Designing a nanobody against NapF

The target is the bacterial ferredoxin-type protein NapF, and the starting binder is a nanobody. Structures and outcomes here are all computed, with no affinity measurement behind them. Numbering runs sequentially along each chain, not by an antibody scheme.

Target: MPNSGSSPFRPPWSVPEIDFIDLCDGCGHCITACPDKLIVVGRGKLPRMDFSRGGCDFCMACVSACKTGALVEAVQSDQLPWKIKALIQPGCLSLQAVICRSCGEVCDERAIRFTPEPGGVARPSLSTDSCTGCGACFSVCPIQAVTLSSTNEPRNQAA

Starting design: EVQLVESGGGLVQTGGSLRLSCTASGSSISLYNMGWYRQVPGTQYELVAGISRKGSIYYEDSVKGRFTISRDNAKNTLYLQMNSLKPEDTGMYYCAGFSYRTLRRSWGQGTQVTVSS

Folding the sequences together gives this model.
Amino acid sequence: MPNSGSSPFRPPWSVPEIDFIDLCDGCGHCITACPDKLIVVGRGKLPRMDFSRGGCDFCMACVSACKTGALVEAVQSDQLPWKIKALIQPGCLSLQAVICRSCGEVCDERAIRFTPEPGGVARPSLSTDSCTGCGACFSVCPIQAVTLSSTNEPRNQAA
Amino acid sequence: EVQLVESGGGLVQTGGSLRLSCTASGSSISLYNMGWYRQVPGTQYELVAGISRKGSIYYEDSVKGRFTISRDNAKNTLYLQMNSLKPEDTGMYYCAGFSYRTLRRSWGQGTQVTVSS
């Protein structure tokens, strides 16, 4: 089961959580700015990602709307927007021999690949190196066997 | 790797207009989240306008209603129409493409915009 006590996922290009809590004033501009409505009000009126609504395309609208520096792009560095990665849990339908390719069909990075099995259902695998953490695969999984986590705080985050 | 070359900068009077162009080669701009950045003297780069690969458009508040971003995928070109220019719009303007696959940005060399009072 997902850890319900985990820290929420903040919008892309968020400063570290300790600083985020200090800087964000709960204004909601990032929520309004997100064209796919992936950012919702969380605890303390602070924004969080809702990947049940789809995947982030990294368009930067939320960063542009943020006036406090809680979301900020370090333009002169190759700093990643976040360290979120997807994980395919053992309960996945395809791993249980039930045909399903939903996560692979939405993965624009092709980080999720299906390998044919002799006489059986193709099995998914996920390349963490290729995964951007966009969350598109989370929303389409019919049994919630795809989870999201961050390598910085692996026990603290779930989608 | 996408290569980006900006053009269309110059000197213009307050209230004037300029149209910036960014011609891409080596890859299609349709695969990138495209944007215009500017560096105002003494500050960090700021994103002025962006257009996602899916077509969503956003603007920095100070340019809303004055600037219009657009792209022509057939010409592999990104545009920024800048109207009602103000002296505070003066700066170096950069075209950038963000790859959602690699999470890396490619930059042009920039074009100078100077708005005289």
């Amino acid at each position: 089961m997902p850890n319900s006590g985990s820290s929420p996922f903040r919008p892309p290009w968020s400063v570290p959580e300790i600083d985020f809590i200090d800087l964000c004033d709960g204004c909601g501009h990032c929520i309004t700015a997100c064209p796919d409505k992936l950012i919702v009000v969380g605890r303390g009126k602070l924004p969080r990602m809702d990947f049940s609504r789809g995947g982030c395309d990294f368009c930067m609208a939320c960063v542009s709307a943020c006036k406090t520096g809680a979301l900020v792009e370090a333009v002169q560095s190759d700093q990643l927007p976040w360290k979120i990665k997807a994980l395919i849990q053992p309960g996945c339908l395809s791993l249980q021999a039930v045909i399903c390719r939903s996560c692979g069909e939405v993965c624009d990075e092709r980080a999720i690949r299906f390998t044919p099995e002799p006489g059986g259902v193709a099995r998914p695998s996920l390349s963490t190196d290729s995964c951007t953490g966009c969350g598109a695969c989370f929303s389409v999984c019919p049994i919630q066997a795809v989870t999201l986590s961050s390598t910085n705080e692996p026990r603290n985050q779930a989608a | 790797e996408v290569q980006l070359v900006e053009s269309g900068g110059g000197l213009v009077q307050t209230g004037g207009s300029l149209r910036l162009s960014c011609t891409a080669s080596g890859s299609s701009i349709s695969l990138y989240n495209m944007g215009w950045y500017r560096q105002v003297p003494g500050t960090q780069y700021e994103l002025v306008a962006g257009i996602s690969r899916k077509g969503s458009i956003y603007y920095e508040d100070s340019v809303k209603g004055r600037f219009t971003i657009s792209r022509d995928n057939a010409k592999n070109t990104l545009y920024l129409q800048m109207n009602s220019l103000k002296p505070e719009d003066t700066g170096m303007y950069y075209c950038a493409g963000f790859s959602y696959r690699t999470l890396r940005r490619s930059w042009g060399q920039g074009t100078q915009v100077t708005v005289s009072s």

The nanobody sits mostly against target loops. In CDR1, Asn33 hydrogen-bonds to the backbone of target Asp57 and Phe58. In CDR2, Tyr58 lies along target Cys59 to Ala61 and Ser64. CDR3 reaches target Trp13, Phe58, Leu80, Pro81 and several acidic residues, while the framework meets target Met60, Glu73 and Val75. Each trial mutates the nanobody and is compared with the incumbent, the best design so far.

Trial 1. Binder Leu103 nestles among target Phe58, Leu80, Pro81 and Thr132. Does tyrosine in place of Leu103 give the target a stronger partner?

Prediction: No, a far weaker one. The variant cannot be placed reliably on the target. A large ring ending in a hydroxyl probably fits this mostly nonpolar pocket poorly.

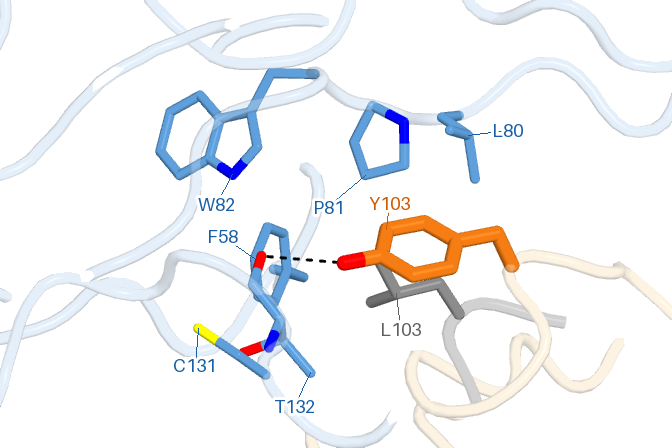
Tyrosine in place of Leu103 by target Phe58, Leu80, Pro81 and Thr132, with the old side chain gray, the new one orange and target residues blue. Each close-up shows one of several predicted models, with close polar atoms joined by dashes; the text counts only contacts that most of the models share.

Trial 2. Binder Tyr100 rests against target Asp108 and Glu109. What is the expected outcome of glutamine in place of Tyr100?

Prediction: Likely improved. Gln100 only brushes those acids and target Asp57, Phe58 and Thr132, so no firm new contact explains the gain. A flexible polar chain may suit these acidic surroundings better than a ring. This variant becomes the incumbent.

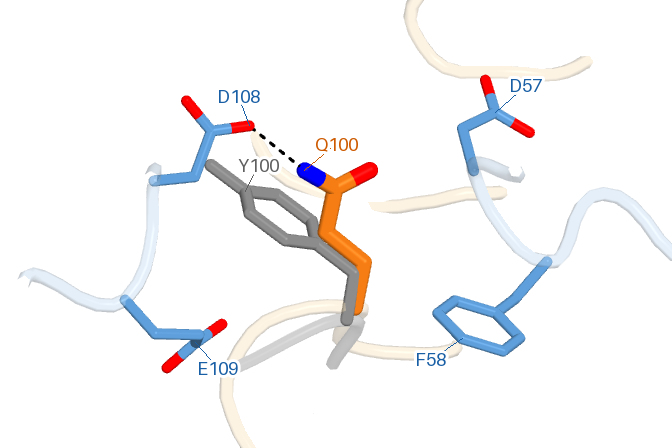
Glutamine in place of Tyr100, with target Asp57, Phe58, Asp108 and Glu109.

Trial 3. Binder Gln100 has only glancing contacts, and Arg105 forms a salt bridge with target Glu73. Do tyrosine in place of Gln100 and lysine in place of Arg105 together compromise binding?

Prediction: Yes, severely. Tyr100 meets target Phe58 and Asp108, Lys105 keeps the bridge, and binder Lys54 reaches target Asp57. However, binder Tyr58 loses its hold on target Cys59 and Met60, suggesting a shifted pose. Restoring tyrosine undoes the earlier gain, but this pair alone cannot apportion the whole loss.

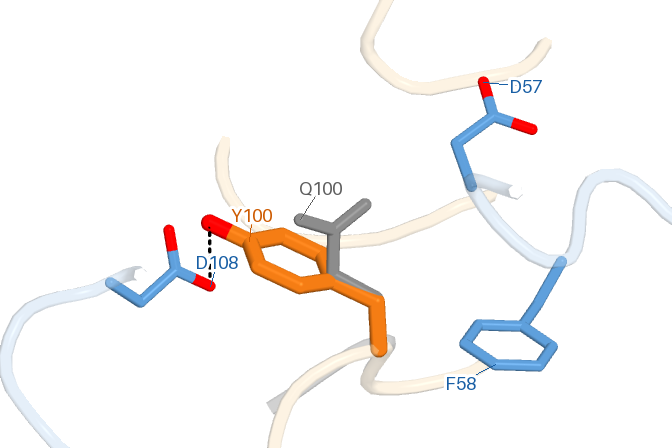
Tyrosine in place of Gln100, with target Asp57, Phe58 and Asp108.

Trial 4. Binder Ser56, in CDR2, touches target Pro35. Does asparagine in place of Ser56 leave binding intact?

Prediction: Yes, essentially untouched. Asn56 makes the same contact, and its amide apparently finds nothing more to do. The incumbent keeps serine.

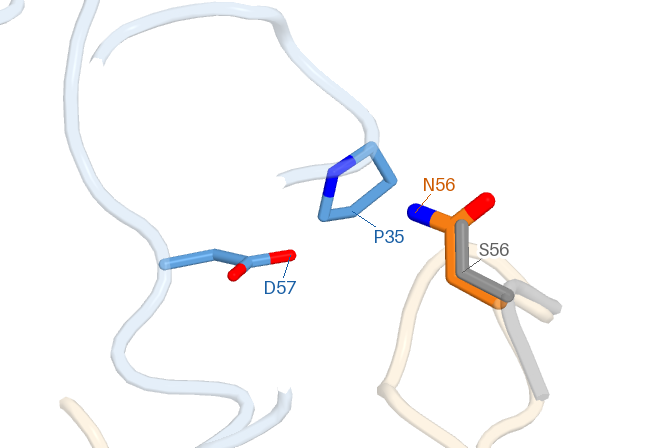
Asparagine in place of Ser56, with target Pro35 and Asp57.

Trial 5. Binder Leu103 occupies the pocket beside target Phe58 and Leu80. Would valine in place of Leu103 make a stronger partner?

Prediction: No, a much weaker one, with no dependable binding position. Valine is nonpolar but shorter, and may not reach far enough in. Being hydrophobic does not seem sufficient here.

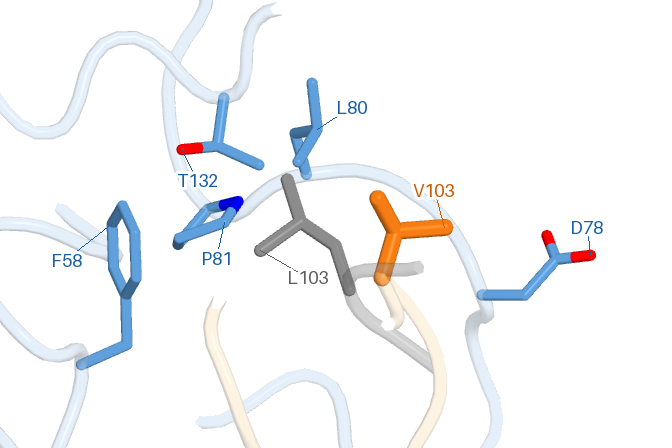
Valine in place of Leu103, with target Phe58, Leu80, Pro81 and Thr132.

Trial 6. Binder Ser52 just grazes target Asp57 and Cys59. What should be expected of tyrosine in place of Ser52?

Prediction: Likely impaired, by a wide margin. Tyr52 reaches target Pro35, Cys59 and Ala61, but binder Ser56 leaves Pro35, and the hydrogen bonds from binder Tyr37 to target Glu73 and binder Tyr58 to target Cys59 disappear. The ring seems to win its contacts by displacing others.

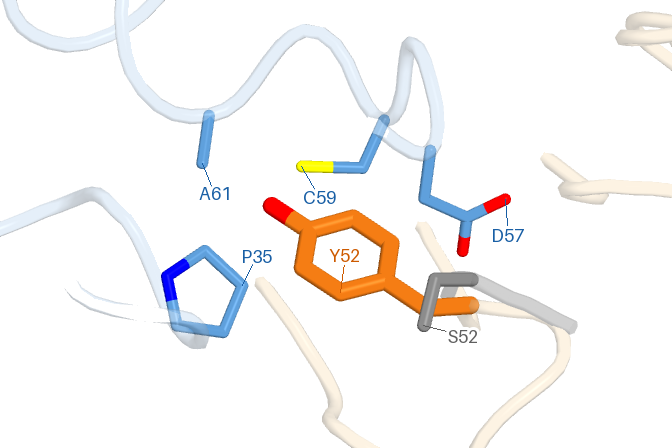
Tyrosine in place of Ser52, with target Pro35, Asp57, Cys59 and Ala61.

Trial 7. Binder Ser56 touches target Pro35, while Ser99 has no lasting contact with the target. Is binding compromised by threonine in place of Ser56 together with aspartate in place of Ser99?

Prediction: No, it is strengthened. Thr56 stays against Pro35, and Asp99 remains unengaged. Binder Ser52, Gln100 and Arg101 settle against target Cys59, Phe58 and Asp108 respectively, while binder Arg104 loses its salt bridge to target Asp78. Threonine's methyl may suit the proline ring, or aspartate may reshape CDR3; neither is tested alone. Both mutations pass into the new incumbent.

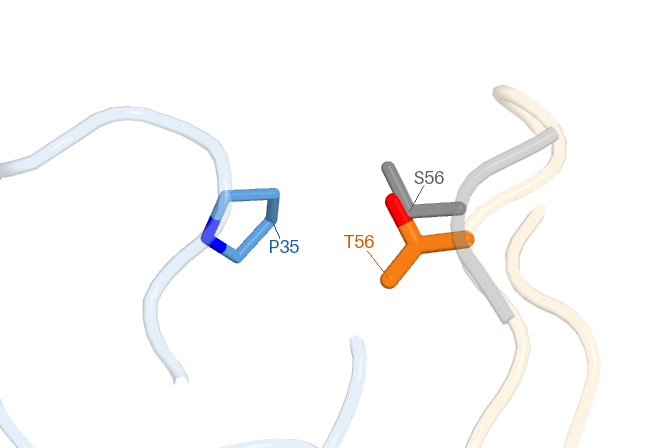
Threonine in place of Ser56, with target Pro35.

Trial 8. Binder Asn33 hydrogen-bonds to the backbone of target Asp57 and Phe58 and touches Cys59. Is binding preserved with methionine in place of Asn33?

Prediction: No, it is greatly impaired, and the pose becomes uncertain. Methionine cannot reproduce the amide's hydrogen bonds, which probably anchor the nanobody to this loop.

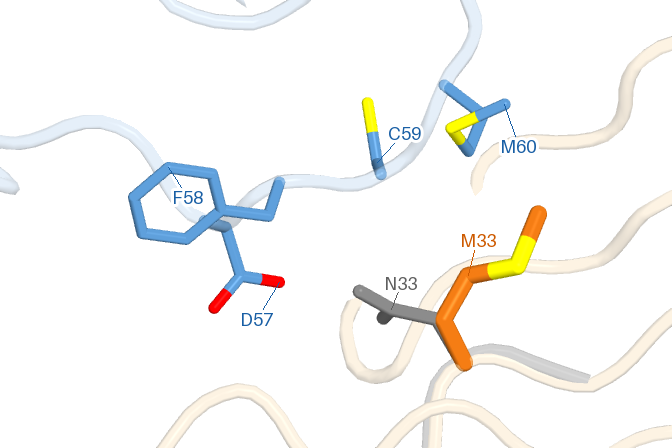
Methionine in place of Asn33, overlaid on the earlier design's pose, with target Asp57, Phe58, Cys59 and Met60.

Trial 9. Binder Asn33 holds the target's backbone, and Arg105 pairs with target Glu73. Do tyrosine in place of Asn33 and tyrosine in place of Arg105 yield a stronger partner?

Prediction: No, a far weaker one, without a trustworthy pose. Bulky rings replace both a compact amide and a positive charge. Either change could be responsible, although trial 8 suggests that losing Asn33 may be enough.

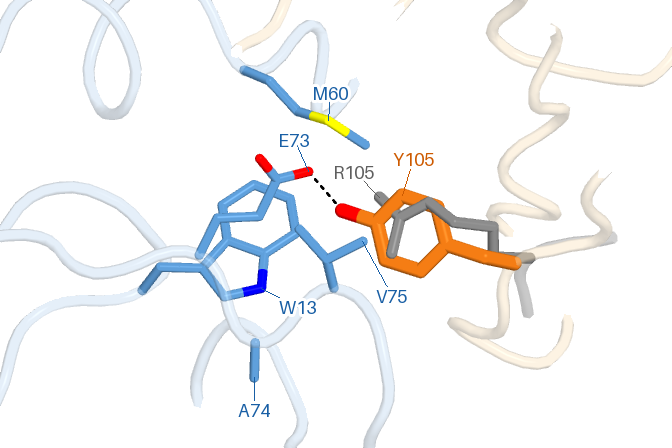
Tyrosine in place of Arg105, with target Trp13, Met60, Glu73 and Val75.

Trial 10. Binder Arg105 bridges to target Glu73. What is the expected outcome of lysine in place of Arg105, on its own?

Prediction: Likely comparable. Lys105 preserves the salt bridge, and binder Tyr37 gains contact with Glu73. Either positive side chain seems to serve, which points toward Tyr100 as the main liability in trial 3, though that was an earlier incumbent. Arginine stays.

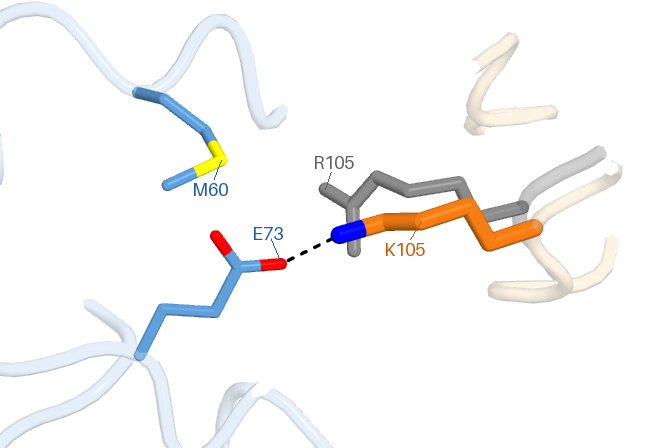
Lysine in place of Arg105, with target Met60 and Glu73.

Trial 11. Binder Arg101 lies against target Asp108 and Glu109. Does serine in place of Arg101 compromise binding?

Prediction: Yes, binding is weakened. Ser101 hydrogen-bonds to Glu109, but binder Arg53 loses a salt bridge to target Asp57, and binder Gln100 leaves target Phe58. One hydrogen bond probably cannot replace a long positive chain beside an acidic patch.

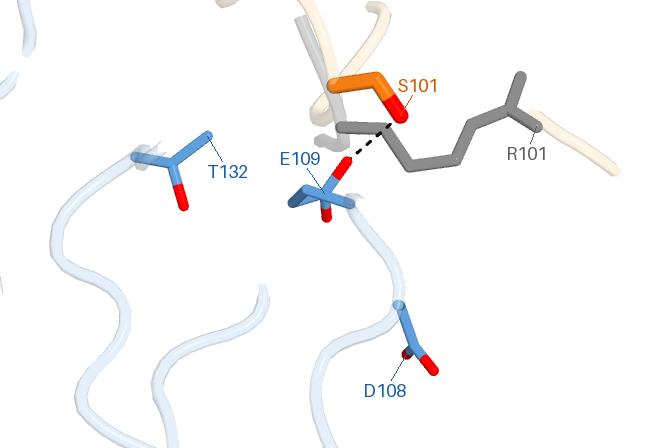
Serine in place of Arg101, with target Asp108, Glu109 and Thr132.

Trial 12. In the current incumbent, Leu103 still contacts target Phe58, Leu80, Pro81 and Thr132. Does tyrosine in place of Leu103 leave binding intact in this setting?

Prediction: No, it impairs binding heavily. As in trial 1, no convincing pose emerges. The intervening mutations do not appear to make the pocket any more welcoming to tyrosine.

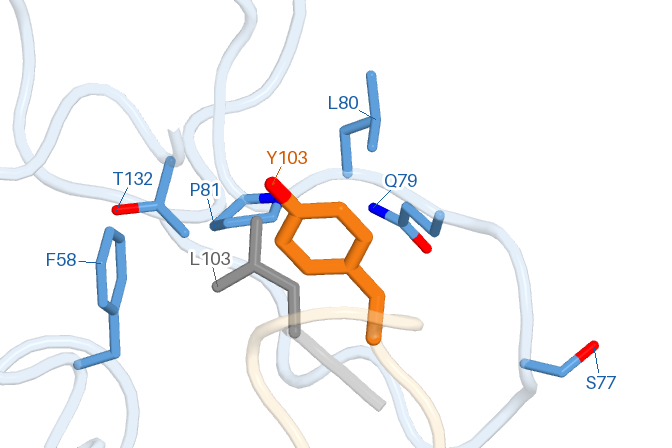
Tyrosine in place of Leu103, with target Phe58, Leu80, Pro81 and Thr132.

Trial 13. With binder Leu103 in that same pocket, does its isomer, isoleucine in place of Leu103, give a stronger partner?

Prediction: No, a far weaker one. Ile103 touches the same target residues, and binder Arg101 trades its packing against target Asp108 for a hydrogen bond to that residue's backbone. These contacts hardly explain so large a loss. Isoleucine, like valine, branches next to the backbone, which may distort the loop or the fit.

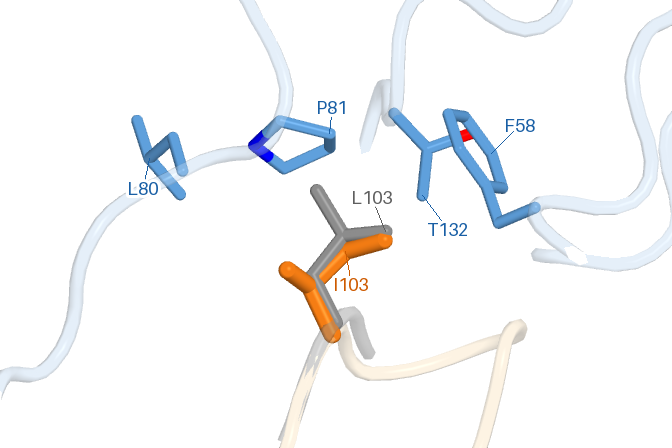
Isoleucine in place of Leu103, with target Phe58, Leu80, Pro81 and Thr132.

Trial 14. Binder Leu103 has an aromatic neighbor in target Phe58. What should be expected of phenylalanine in place of Leu103?

Prediction: Likely impaired, though less drastically than with the other replacements. Phe103 keeps the pocket contacts, but binder Phe98 parts from target Phe58, and binder Arg101 from target Asp108. The ring seems to fit at its neighbors' expense; tyrosine's extra hydroxyl may go beyond what the pocket accepts.

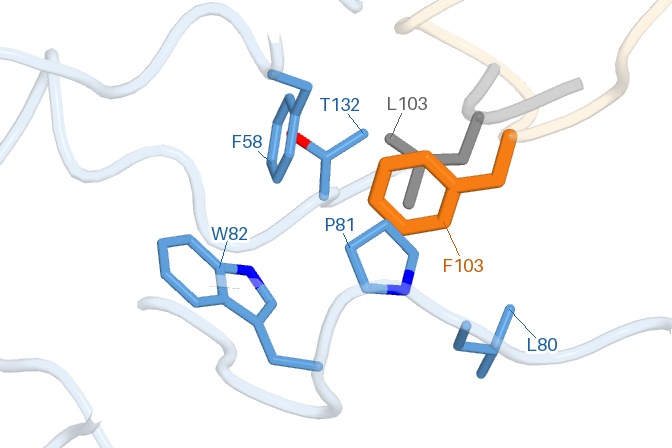
Phenylalanine in place of Leu103, with target Phe58, Leu80, Pro81, Trp82 and Thr132.

Trial 15. Binder Arg53 and Arg105 form salt bridges with target Asp57 and Glu73 respectively. Do proline in place of Arg53 and lysine in place of Arg105 compromise binding?

Prediction: Yes, badly. Pro53 makes no sustained contact, while Lys105 keeps its bridge and touches target Met60. Other contacts shift, with binder Ser52 leaving target Cys59 and binder Tyr58 leaving target Ser64. Since lysine alone is tolerated in this incumbent, proline is the likely cause, removing a charge and constraining CDR2.

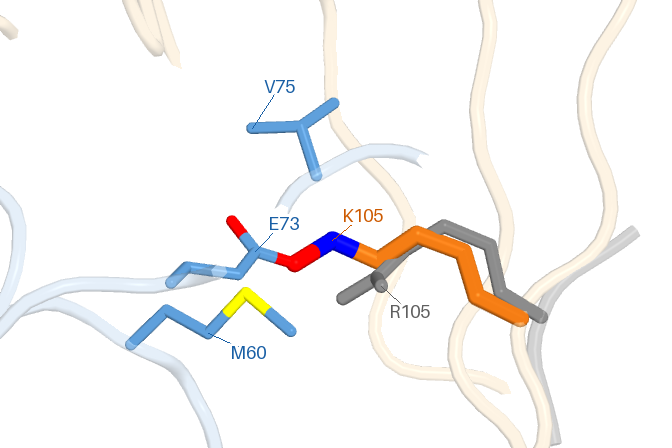
Lysine in place of Arg105, with target Met60, Glu73 and Val75.

Trial 16. Binder Tyr58 lies against target Cys59, Met60, Ala61 and Ser64, and hydrogen-bonds to the Cys59 backbone. Does phenylalanine in place of Tyr58 leave binding intact?

Prediction: Yes, and it improves it. The ring keeps its contacts without the hydrogen bond, and binder Leu47 gains contact with target Met60. Burying the hydroxyl on this largely nonpolar surface may cost more than its bond repays. This variant becomes the incumbent.

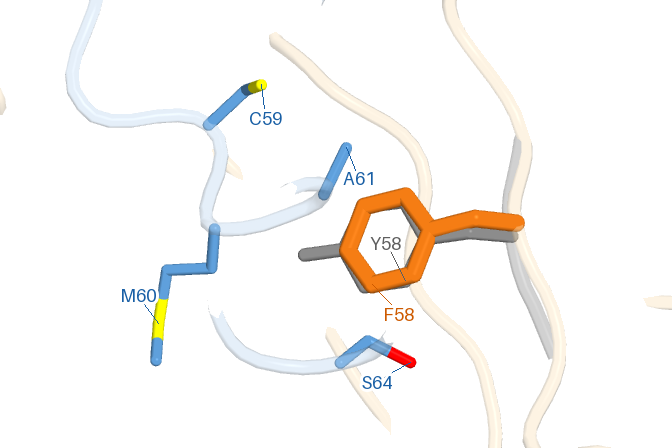
Phenylalanine in place of binder Tyr58, with target Cys59, Met60, Ala61 and Ser64.

Trial 17. Binder Phe58 covers that same surface, and Arg105 pairs with target Glu73. Do tyrosine in place of binder Phe58 and asparagine in place of Arg105 give a stronger partner?

Prediction: No, a much weaker one. Tyr58 regains its hydrogen bond, but Asn105 loses the salt bridge and only skims target Ala74. Binder Leu47, Arg53 and Arg101 also lose contacts. The drop exceeds what reversing trial 16 would suggest, so the missing charge probably contributes, though asparagine is never tested alone.

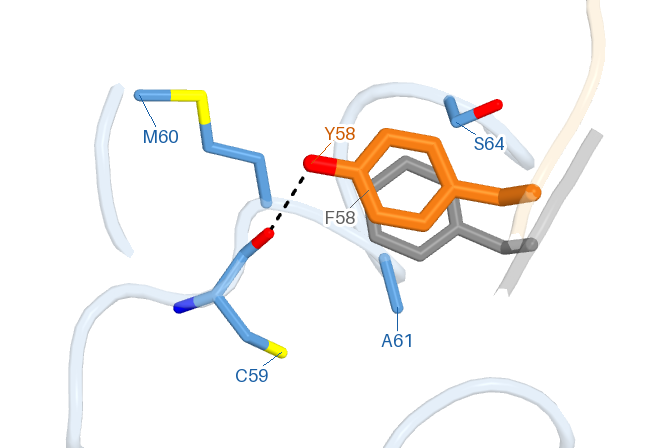
Tyrosine in place of binder Phe58, with target Cys59, Met60, Ala61 and Ser64.

The best design is the incumbent from trial 16, carrying Thr56, Phe58, Asp99 and Gln100. It is predicted to bind far better than the start, with a confidently modelled interface.

Final design: EVQLVESGGGLVQTGGSLRLSCTASGSSISLYNMGWYRQVPGTQYELVAGISRKGTIFYEDSVKGRFTISRDNAKNTLYLQMNSLKPEDTGMYYCAGFDQRTLRRSWGQGTQVTVSS

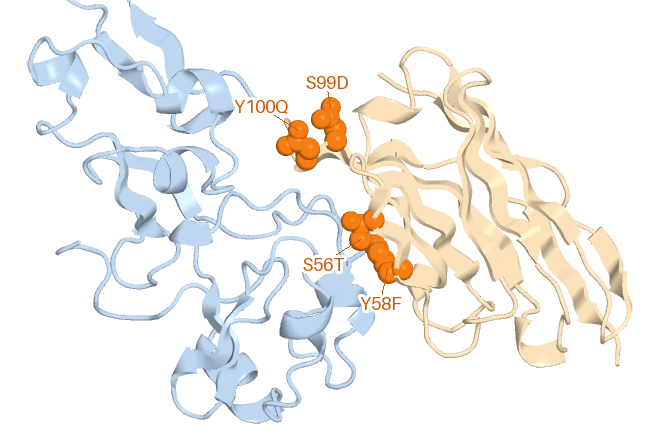
The final complex, with the target pale blue, the binder pale orange and the side chains that differ from the start as orange spheres.

For this target, the predictions favor a binder that pairs closely fitted nonpolar side chains with positive charges facing acidic loops. Position 103 prefers leucine in the pocket of target Phe58, Leu80, Pro81 and Thr132, over shorter, differently branched or aromatic alternatives. Binder position 58 prefers phenylalanine to tyrosine beside target Met60. Asn33 supplies an amide for the target's backbone. Arg53 faces target Asp57 and Asp108, Arg101 faces Asp108 and Glu109, and arginine or lysine at 105 pairs with Glu73. Glutamine is favored over tyrosine at 100, while Thr56 and Asp99 are supported only as a pair. Binder Phe98 and the framework's Tyr37, Tyr45, Leu47, Asp61 and Trp107 also make contacts, but their importance is untested.

The predictions argue against a large ring at binder position 52, proline at 53, replacing the amide at 33 with a bulkier side chain, and giving up the positive charges. They also caution against judging a mutation by its own contacts, since a new contact can come at the expense of the surrounding fit.